# Varying a nanobody against the protease inhibitor Inh

The surface this nanobody covers on Inh, a protease inhibitor from Sphingomonadales, has two kinds of chemistry. Its strands display a patch of aromatic and other hydrophobic side chains, while the nearby loops are rich in negatively charged aspartate and glutamate.

Target sequence: MAGATSGQVSEAPDAVPSVESSWFEGRWTFADENCDLPSNWTLIGGGNFVSEDLTGTWQWDGEKLVLNLVDLALDEETGEAGGRFQMEGPVMVVGSDQITLFVEPDIYILNRCPS

Starting nanobody: EVQLVESGGGLVQPGRSLTLSCAASGFQNRLSARGWYRQAPGKQRELVAAIRVTRRLFADSVKGRFTISRDNAKNSIYLQMNSLRPEDTALYYCALSTFSSGGRSESDYKYWGQGTQVTVSS

Folding the sequences together gives this model.
Amino acid sequence: MAGATSGQVSEAPDAVPSVESSWFEGRWTFADENCDLPSNWTLIGGGNFVSEDLTGTWQWDGEKLVLNLVDLALDEETGEAGGRFQMEGPVMVVGSDQITLFVEPDIYILNRCPS
Amino acid sequence: EVQLVESGGGLVQPGRSLTLSCAASGFQNRLSARGWYRQAPGKQRELVAAIRVTRRLFADSVKGRFTISRDNAKNSIYLQMNSLRPEDTALYYCALSTFSSGGRSESDYKYWGQGTQVTVSS
């Protein structure tokens, strides 16, 4: 399965997880990938987000994880870089090492990578 | 189960246009590259166009003639093919990557449709 799956979790959770913002810090990979791939996400203390071809900011507001991202690759149709977009939504925390991020209609399952 | 269903292929005269559609089910990840590959008889399958989030990639042979778009609400991508030429004749496959990066290499794509035939003939 890709890093997002349908049907395993049908709805965003009603209750918010009881975690501090710093709990999300670190490297994360999509559930059916591994931590050696350059596409993994790094959530840096202080709110910076990096990956191979995405950069921007992240924040946890106590209810939702909010990513404000820039795609670093050039768009070959327009010749422009820096396409901006937002992903935001509630999170279901599974143990200490997995989250489900709900960005309607998408669902992203992410595993924490070892340091 | 991930499924990709292509549509919109057909027989057209050179210089005309076609739009191909690919609907995905069982997979929802706007960060994954989705693309179109084509294979003419006796040739290797080659990239036509790919899209991820905002970035679009094209084979050199189709730049300026083809464009690609996506509709996340319908979980679909579209290939608009303009100024078609006989050498565009091929079986066109929709493909879906599991990675959030790449999209130009065939090995980036895990899921493939059955293909839709495009024939450009006078």
């Amino acid at each position: 399965m890709a890093g997002a799956t349908s049907g395993q979790v049908s709805e965003a959770p009603d209750a918010v997880p009881s975690v501090e913002s710093s709990w999300f810090e670190g490297r994360w990979t999509f559930a059916d990938e591994n931590c050696d791939l350059p596409s993994n996400w790094t959530l840096i203390g202080g709110g910076n987000f990096v990956s191979e071809d995405l950069t921007g900011t992240w924040q946890w507001d106590g209810e939702k994880l909010v990513l404000n991202l820039v795609d670093l690759a050039l768009d070959e149709e327009t010749g422009e870089a820096g396409g901006r977009f937002q992903m935001e939504g509630p999170v279901m925390v599974v143990g200490s090492d997995q989250i489900t991020l709900f960005v309607e209609p998408d669902i992203y399952i992410l595993n924490r990578c070892p340091s | 189960e991930v499924q990709l269903v292509e549509s919109g292929g057909g027989l057209v005269q050179p210089g005309r246009s076609l739009t191909l559609s690919c609907a995905a089910s069982g997979f929802q990840n706007r960060l994954s590259a989705r693309g179109w590959y084509r294979q003419a008889p006796g040739k290797q399958r080659e990239l036509v166009a790919a899209i991820r989030v905002t970035r679009r990639l094209f084979a050199d042979s189709v730049k300026g003639r083809f464009t690609i778009s996506r509709d996340n609400a319908k979980n679909s991508i579209y290939l608009q093919m303009n100024s078609l030429r006989p050498e565009d004749t091929a079986l066109y496959y929709c493909a879906l990557s599991t990675f959030s990066s790449g999209g130009r290499s065939e090995s980036d794509y895990k899921y493939w449709g059955q293909g839709t035939q495009v024939t450009v003939s006078s």

Numbering is sequential along each chain and follows no antibody scheme. Of the nanobody's three binding loops, CDR1 initially lies against target Phe85, Met87 and Tyr108, CDR2 follows the target from Asp71 to Glu77, and CDR3 reaches target Glu33 and Glu76.

All structures and effects on binding described here come from computation, not experiment. Each trial changes the parent sequence, meaning the best nanobody so far, and is compared with it.

## 1. F58Y+R104Y

Binder Phe58 rests against target Glu76 and Glu77, and binder Arg104 forms a salt bridge with that same Glu76. Replacing both with tyrosine is predicted to be harmful. The variant cannot be placed reliably on the target, so the loss of arginine's charge is only a possible cause.

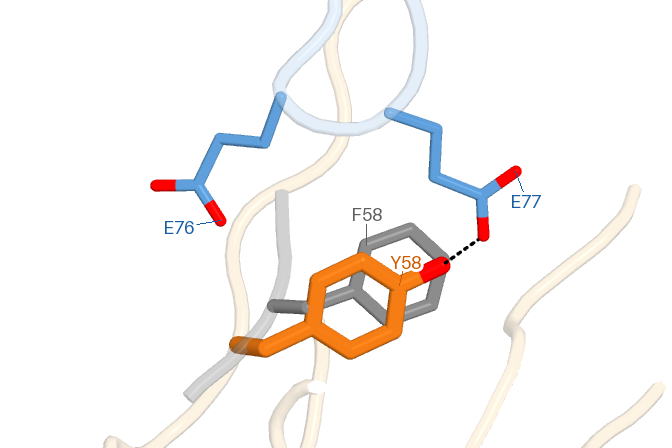
F58Y beside target Glu76 and Glu77, with the old side chain in gray, the new one in orange and target residues in blue. These views use one predicted model apiece and draw its polar contacts as dashes; the discussion ignores those that don't recur across predictions.

## 2. R56Q

In CDR2, Arg56 makes salt bridges to target Asp75 and Glu77 and a backbone hydrogen bond to Glu76. Glutamine is predicted to be harmless, but without a gain the parent sequence stays. Gln56 holds no lasting contact, and the nanobody shifts. New contacts elsewhere, including with target Asp32 and Leu37, may compensate.

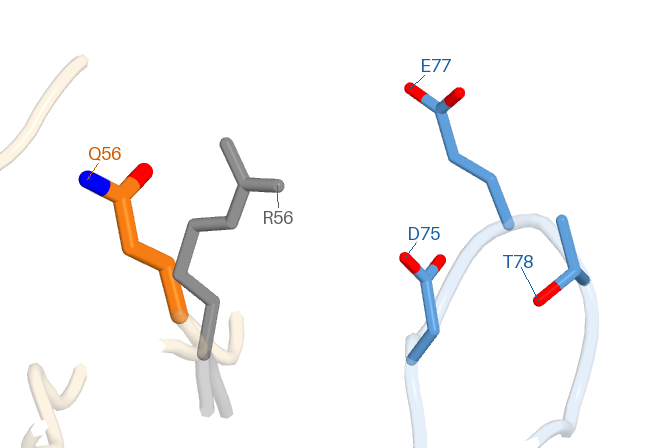
R56Q with target Asp75, Glu77 and Thr78.

## 3. Q28F

Gln28 in CDR1 only grazes target Pro105, Asp106 and Ile107. Predicted affinity increases with phenylalanine, and Q28F joins the parent sequence. The ring merely brushes target Asp106, so the contacts do not explain the gain.

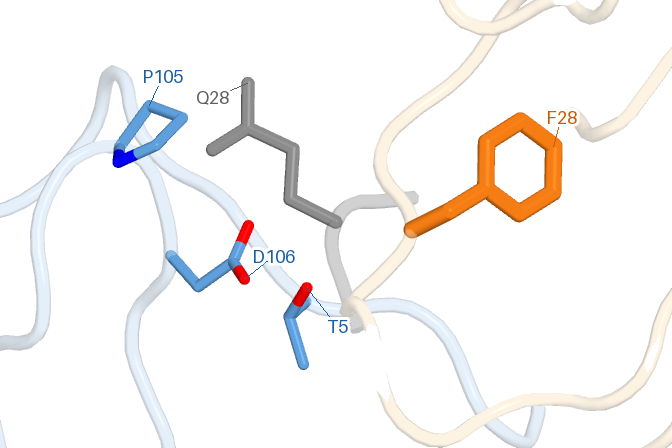
Q28F near target Thr5, Pro105 and Asp106.

## 4. R55A+F99Y

Binder Arg55 lies against target Ala73, while Phe99 in CDR3 meets target Phe30, Asp32 and Glu33. The pair is predicted to be helpful, and both changes are kept.

Ala55 touches target Ala73 and Asp75, and Tyr99 sits against target Glu33 and Leu37. The backbones of binder Thr54 and Ala55 gain hydrogen bonds to target Asp71. A smaller side chain may let CDR2 settle closer, though either change could be responsible.

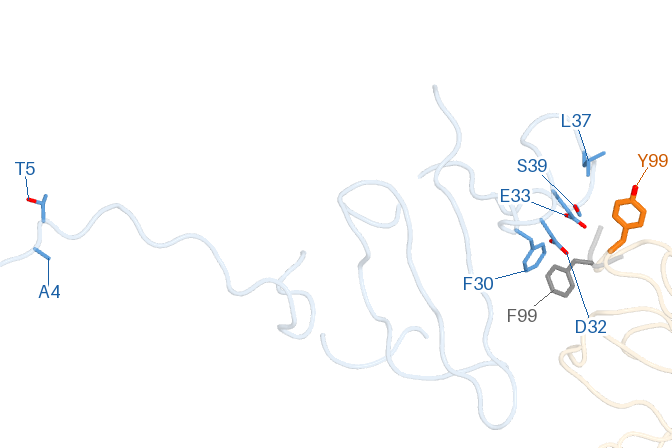
F99Y among target Phe30, Asp32, Glu33 and Leu37.

## 5. Y99R

Arginine replaces the binder tyrosine that contacts target Glu33 and Leu37. Predicted affinity holds about level, and Tyr99 stays. Arg99 only skims target Glu33, which suggests that a ring is not essential here.

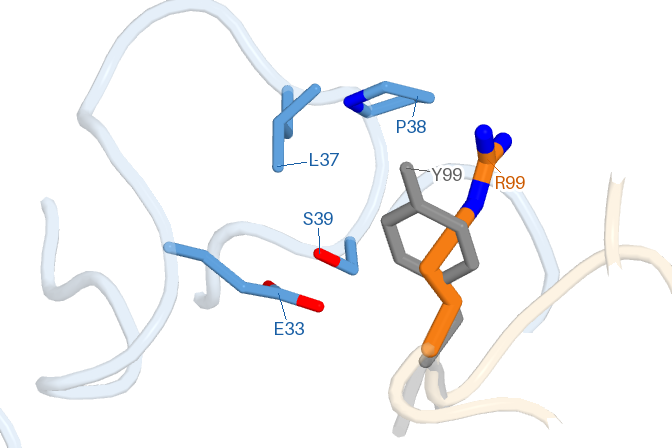
Y99R with target Glu33, Leu37, Pro38 and Ser39.

## 6. F28V+T54G

Binder Phe28 scarcely reaches target Asp106, while Thr54 in CDR2 hydrogen-bonds to target Asp71 and rests on Gly83. Predicted affinity decreases sharply, and no dependable pose emerges. Glycine removes the threonine hydroxyl and may make the loop too flexible, but its effect cannot be separated from the valine's.

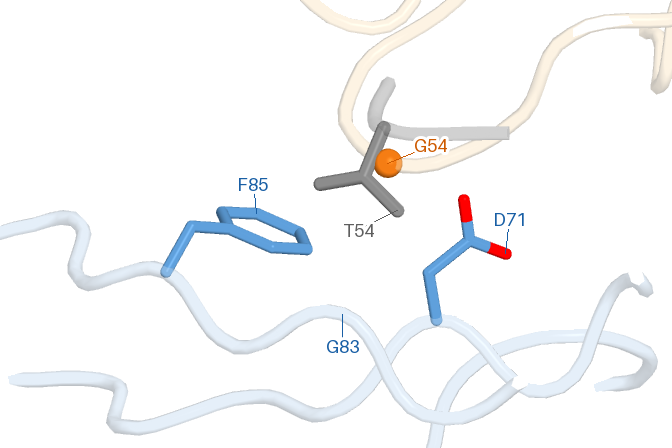
T54G, laid onto the parent's pose, beside target Asp71, Gly83 and Phe85.

## 7. R52Y+S100D

Binder Arg52 forms salt bridges with target Asp53 and Asp71, and binder Ser100 lightly touches target Ser39. Together the changes are predicted to be harmful. Tyr52 still meets target Asp53, and Asp100 hydrogen-bonds to target Trp41, but both bridges are gone. Removing a positive charge while adding a negative one probably suits this acidic surface poorly.

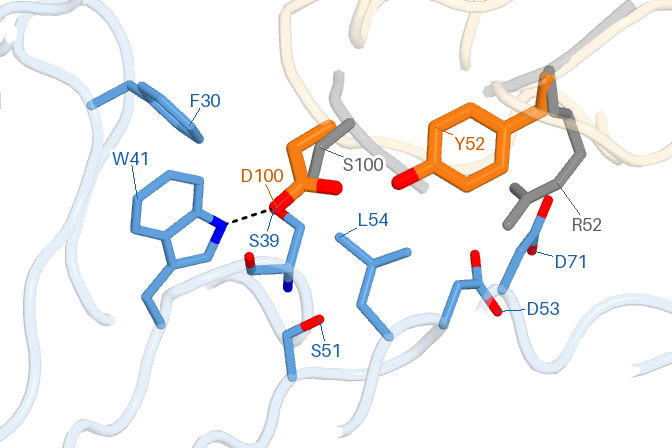
R52Y+S100D with target Ser39, Trp41, Asp53 and Asp71.

## 8. A55V+Y99T

Binder Ala55 contacts target Ala73 and Asp75, and binder Tyr99 contacts target Glu33 and Leu37. This combination is predicted to be harmless and is not kept. Val55 spreads onto target Asp71 and Leu74, while Thr99 meets target Ser39. The added packing may offset the hydrogen bonds that binder Thr54 loses with target Asp71.

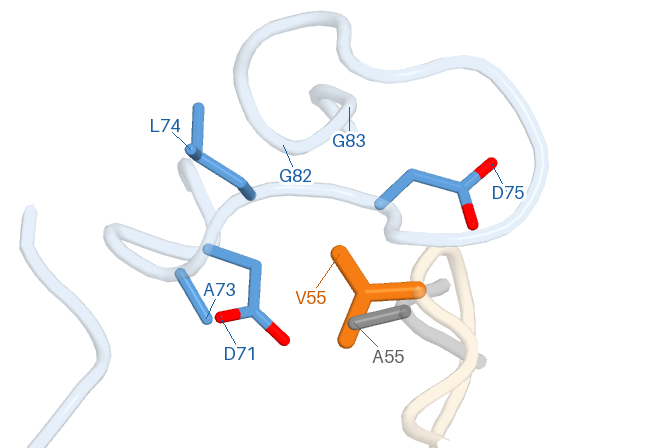
A55V against target Asp71, Ala73, Leu74 and Asp75.

## 9. V53L+T54K

In CDR2, Val53 leans on target Phe85 and Thr54 hydrogen-bonds to target Asp71. With both changed, predicted affinity hardly moves, and the parent sequence stands. Leu53 reaches both of those target residues, while Lys54 gives up the hydrogen bonds and lies on target Gly82. Threonine thus seems replaceable, at least alongside leucine.

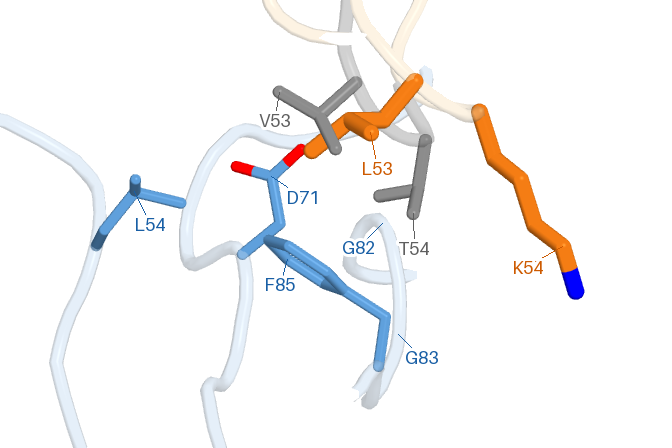
V53L+T54K with target Asp71, Gly82, Gly83 and Phe85.

## 10. F28G+S100L

Binder Phe28 and Ser100 make only glancing contact, with target Asp106 and Ser39 respectively. Predicted affinity increases, and both changes are carried forward. Gly28 remains at the edge of target Asp106, and Leu100 just brushes target Ser39 and Leu54. These faint contacts leave the improvement unexplained, though the ring at position 28 is evidently dispensable.

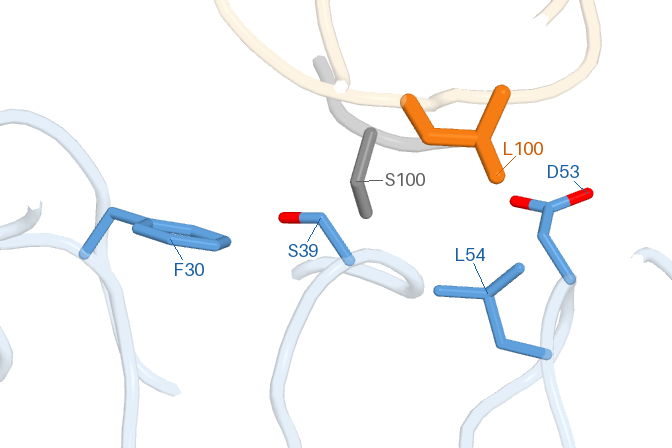
S100L near target Phe30, Ser39, Asp53 and Leu54.

## 11. G102I

Gly102 in CDR3 sits just within reach of target Asp53. Isoleucine here is predicted to be very harmful. It only grazes target Asp53 and Ala73, which says little about the cause. The loop may need a backbone shape that glycine adopts easily and a branched residue resists.

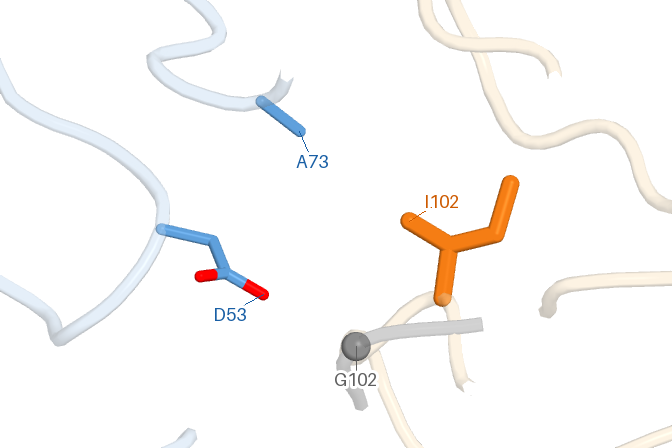
G102I beside target Asp53 and Ala73.

## 12. R30M+L100V

Arg30 in CDR1 forms a salt bridge with target Asp106, and binder Leu100 skims target Ser39 and Leu54. Predicted affinity is essentially unchanged, so neither change is adopted. Met30 lies on target Phe85 and Met87, its backbone bonding to Asp106 and Tyr108, and Val100 meets target Asp53. Hydrophobic packing plausibly makes up for the lost bridge.

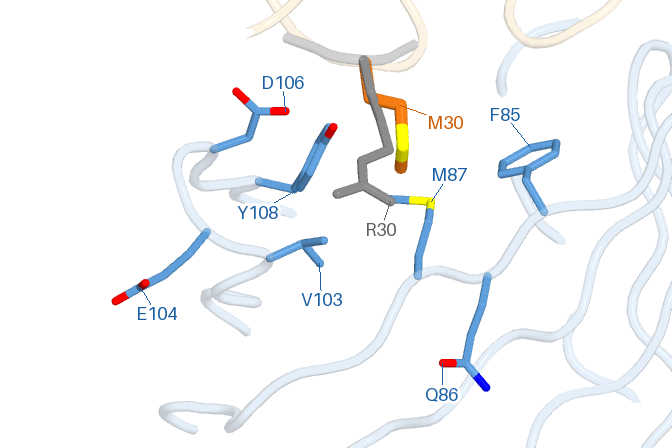
R30M with target Phe85, Met87, Asp106 and Tyr108.

## 13. V53R+S101K

Binder Val53 rests on target Phe85, and binder Ser101 has slight contact with target Asp53. Making both positive decreases predicted affinity. Arg53 contacts target Asp71 and Phe85, and Lys101 gains a salt bridge to target Glu33, but the nanobody shifts. The long side chains may disturb the fit more than their charges help.

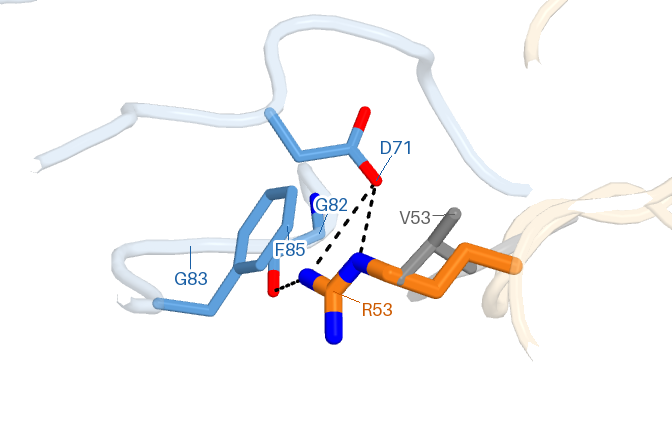
V53R beside target Asp71, Gly82, Gly83 and Phe85.

## 14. R56Y+K110Y

Binder Arg56 pairs with target Asp75 and lies along Glu77, while Lys110 in CDR3 hardly reaches target Asp32. The result is a large decrease in predicted affinity.

Tyr56 makes backbone hydrogen bonds to target Asp75 and Glu76 but no salt bridge, and Tyr110 grazes target Glu33. Since glutamine was tolerated at position 56 earlier, the missing bridge alone is an unlikely explanation. Ring bulk or the loss of two positive charges may matter more.

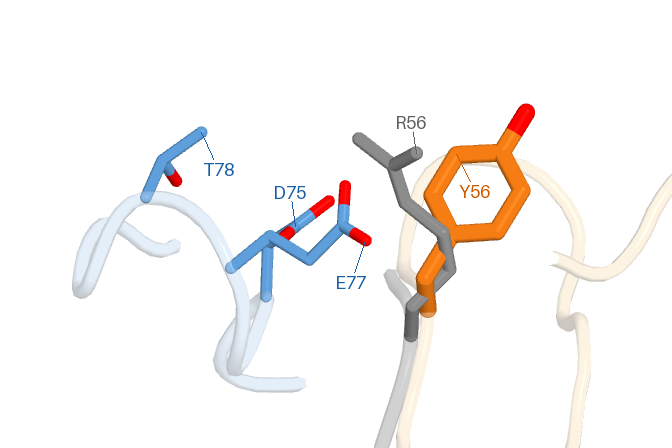
R56Y with target Asp75, Glu77 and Thr78.

## 15. F58R

The ring of binder Phe58 lies across target Glu76 and Glu77. Arginine in its place is predicted to be harmful. It gains a salt bridge to target Glu77, but Lys63 in the nanobody framework loses its own to target Glu76. The new charge pair apparently cannot repay that loss and the missing ring packing.

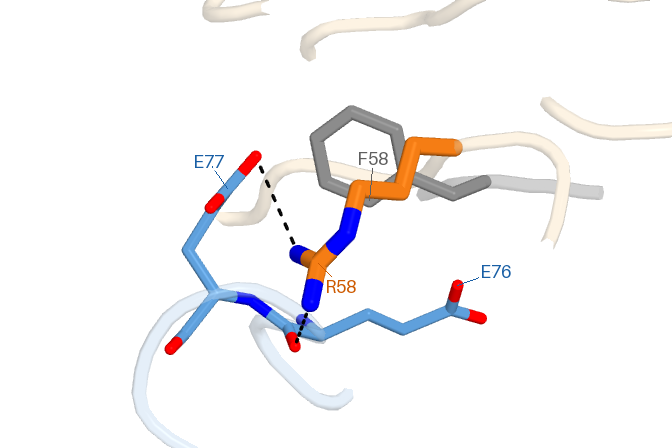
F58R against target Glu76 and Glu77.

## 16. Y99D

In the current parent sequence, Tyr99 nestles against target Phe30, Glu33 and Tyr108. With aspartate, predicted affinity decreases. The packing disappears, and Asp99 sits close to the negative charge of target Glu33. Repulsion is the likely cause, given that earlier variants tolerated arginine or threonine here.

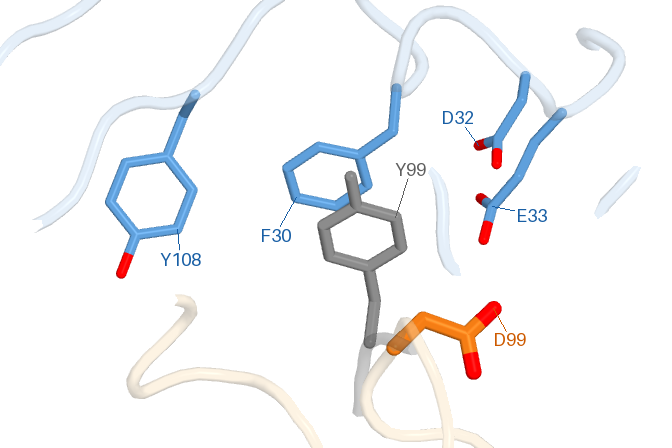
Y99D among target Phe30, Asp32, Glu33 and Tyr108.

## 17. R104F+K110E

Binder Arg104 makes a salt bridge to target Glu76, and binder Lys110 brushes target Asp32. The double change is predicted to be harmful. Neither new residue keeps a stable contact with the target. The broken bridge and the move toward negative charge could both contribute.

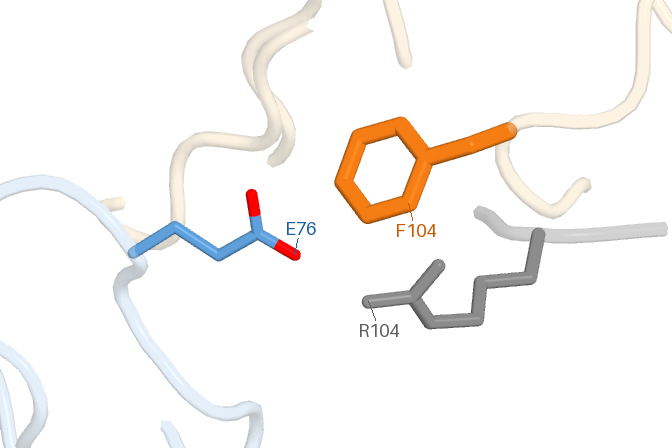
R104F with target Glu76.

## 18. N29H+A55R

Asn29 in CDR1 contacts target Asp106 and Tyr108, and binder Ala55 touches target Ala73 and Asp75. Predicted affinity decreases for this pair. His29 trades its packing for a backbone hydrogen bond to target Asp106, while Arg55 extends onto target Asp71 and Leu74. Either lost CDR1 packing or crowding in CDR2 might account for the drop.

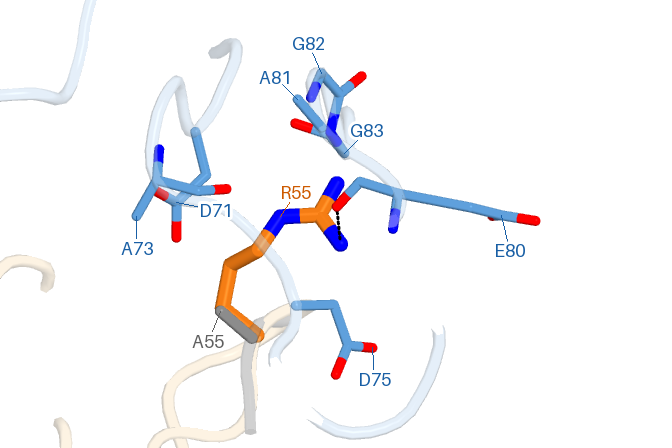
A55R beside target Asp71, Ala73 and Asp75.

## 19. A33W+L57Q

Binder Ala33 has no consistent target contact, and binder Leu57 rests against target Glu76. These changes are predicted to be harmful. Gln57 still meets target Glu76 and Trp33 just reaches target Ala73, but binder Arg52 and Ala55 each lose some packing. The bulky tryptophan may displace CDR2, although this trial does not isolate it.

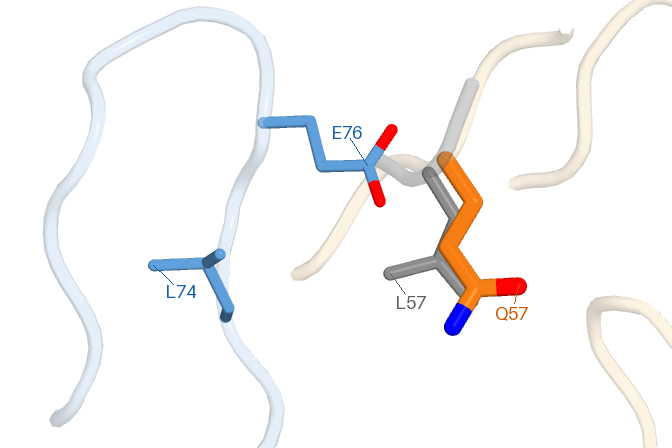
L57Q near target Leu74 and Glu76.

## What this target wants from a binder

The best design overall comes from trial 10 and carries Q28G+R55A+F99Y+S100L. Its predicted affinity is far higher than that of the starting nanobody, and its interface is modelled with moderate confidence.

Final sequence: EVQLVESGGGLVQPGRSLTLSCAASGFGNRLSARGWYRQAPGKQRELVAAIRVTARLFADSVKGRFTISRDNAKNSIYLQMNSLRPEDTALYYCALSTYLSGGRSESDYKYWGQGTQVTVSS

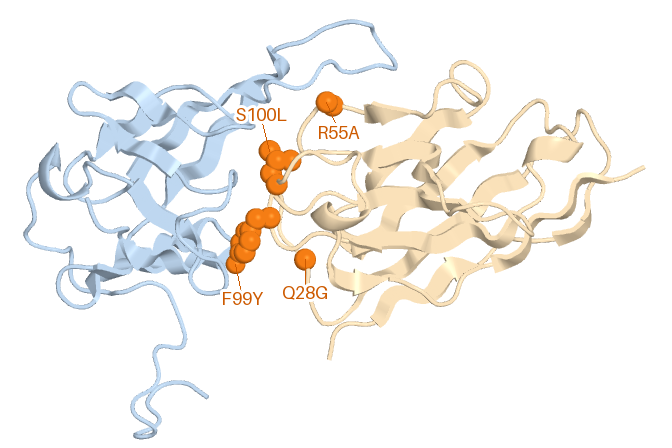
The final complex, with the target in pale blue, the nanobody in pale orange and side chains that differ from the start as orange spheres.

CDR2 carries much of the modelled interface, and the predictions favor well-placed positive charges around it: binder Arg52 between target Asp53 and Asp71, and binder Lys63 and Arg104 at target Glu76. They also favor packing by binder Phe58 on target Glu76 and Glu77, valine or leucine at position 53 against target Phe85, and a compact alanine or valine at 55. Position 56 accepts arginine or glutamine.

On the target's hydrophobic patch, binder Leu31 meets Phe30, Phe85, Met87 and Tyr108, though no trial varies it. Binder Asn29 and Tyr99 pack alongside, and position 30 can use either arginine's charge or methionine's hydrophobic chain.

The predictions disfavor aspartate at binder position 99, arginine at 58 and especially isoleucine in place of Gly102. Paired changes caution, less specifically, against glycine at 54, aromatic replacements for the arginines at 52, 56 and 104, and extra acidic residues in CDR3. Even on this acidic surface, added positive charge does not reliably increase predicted affinity, probably because the side chain must also fit.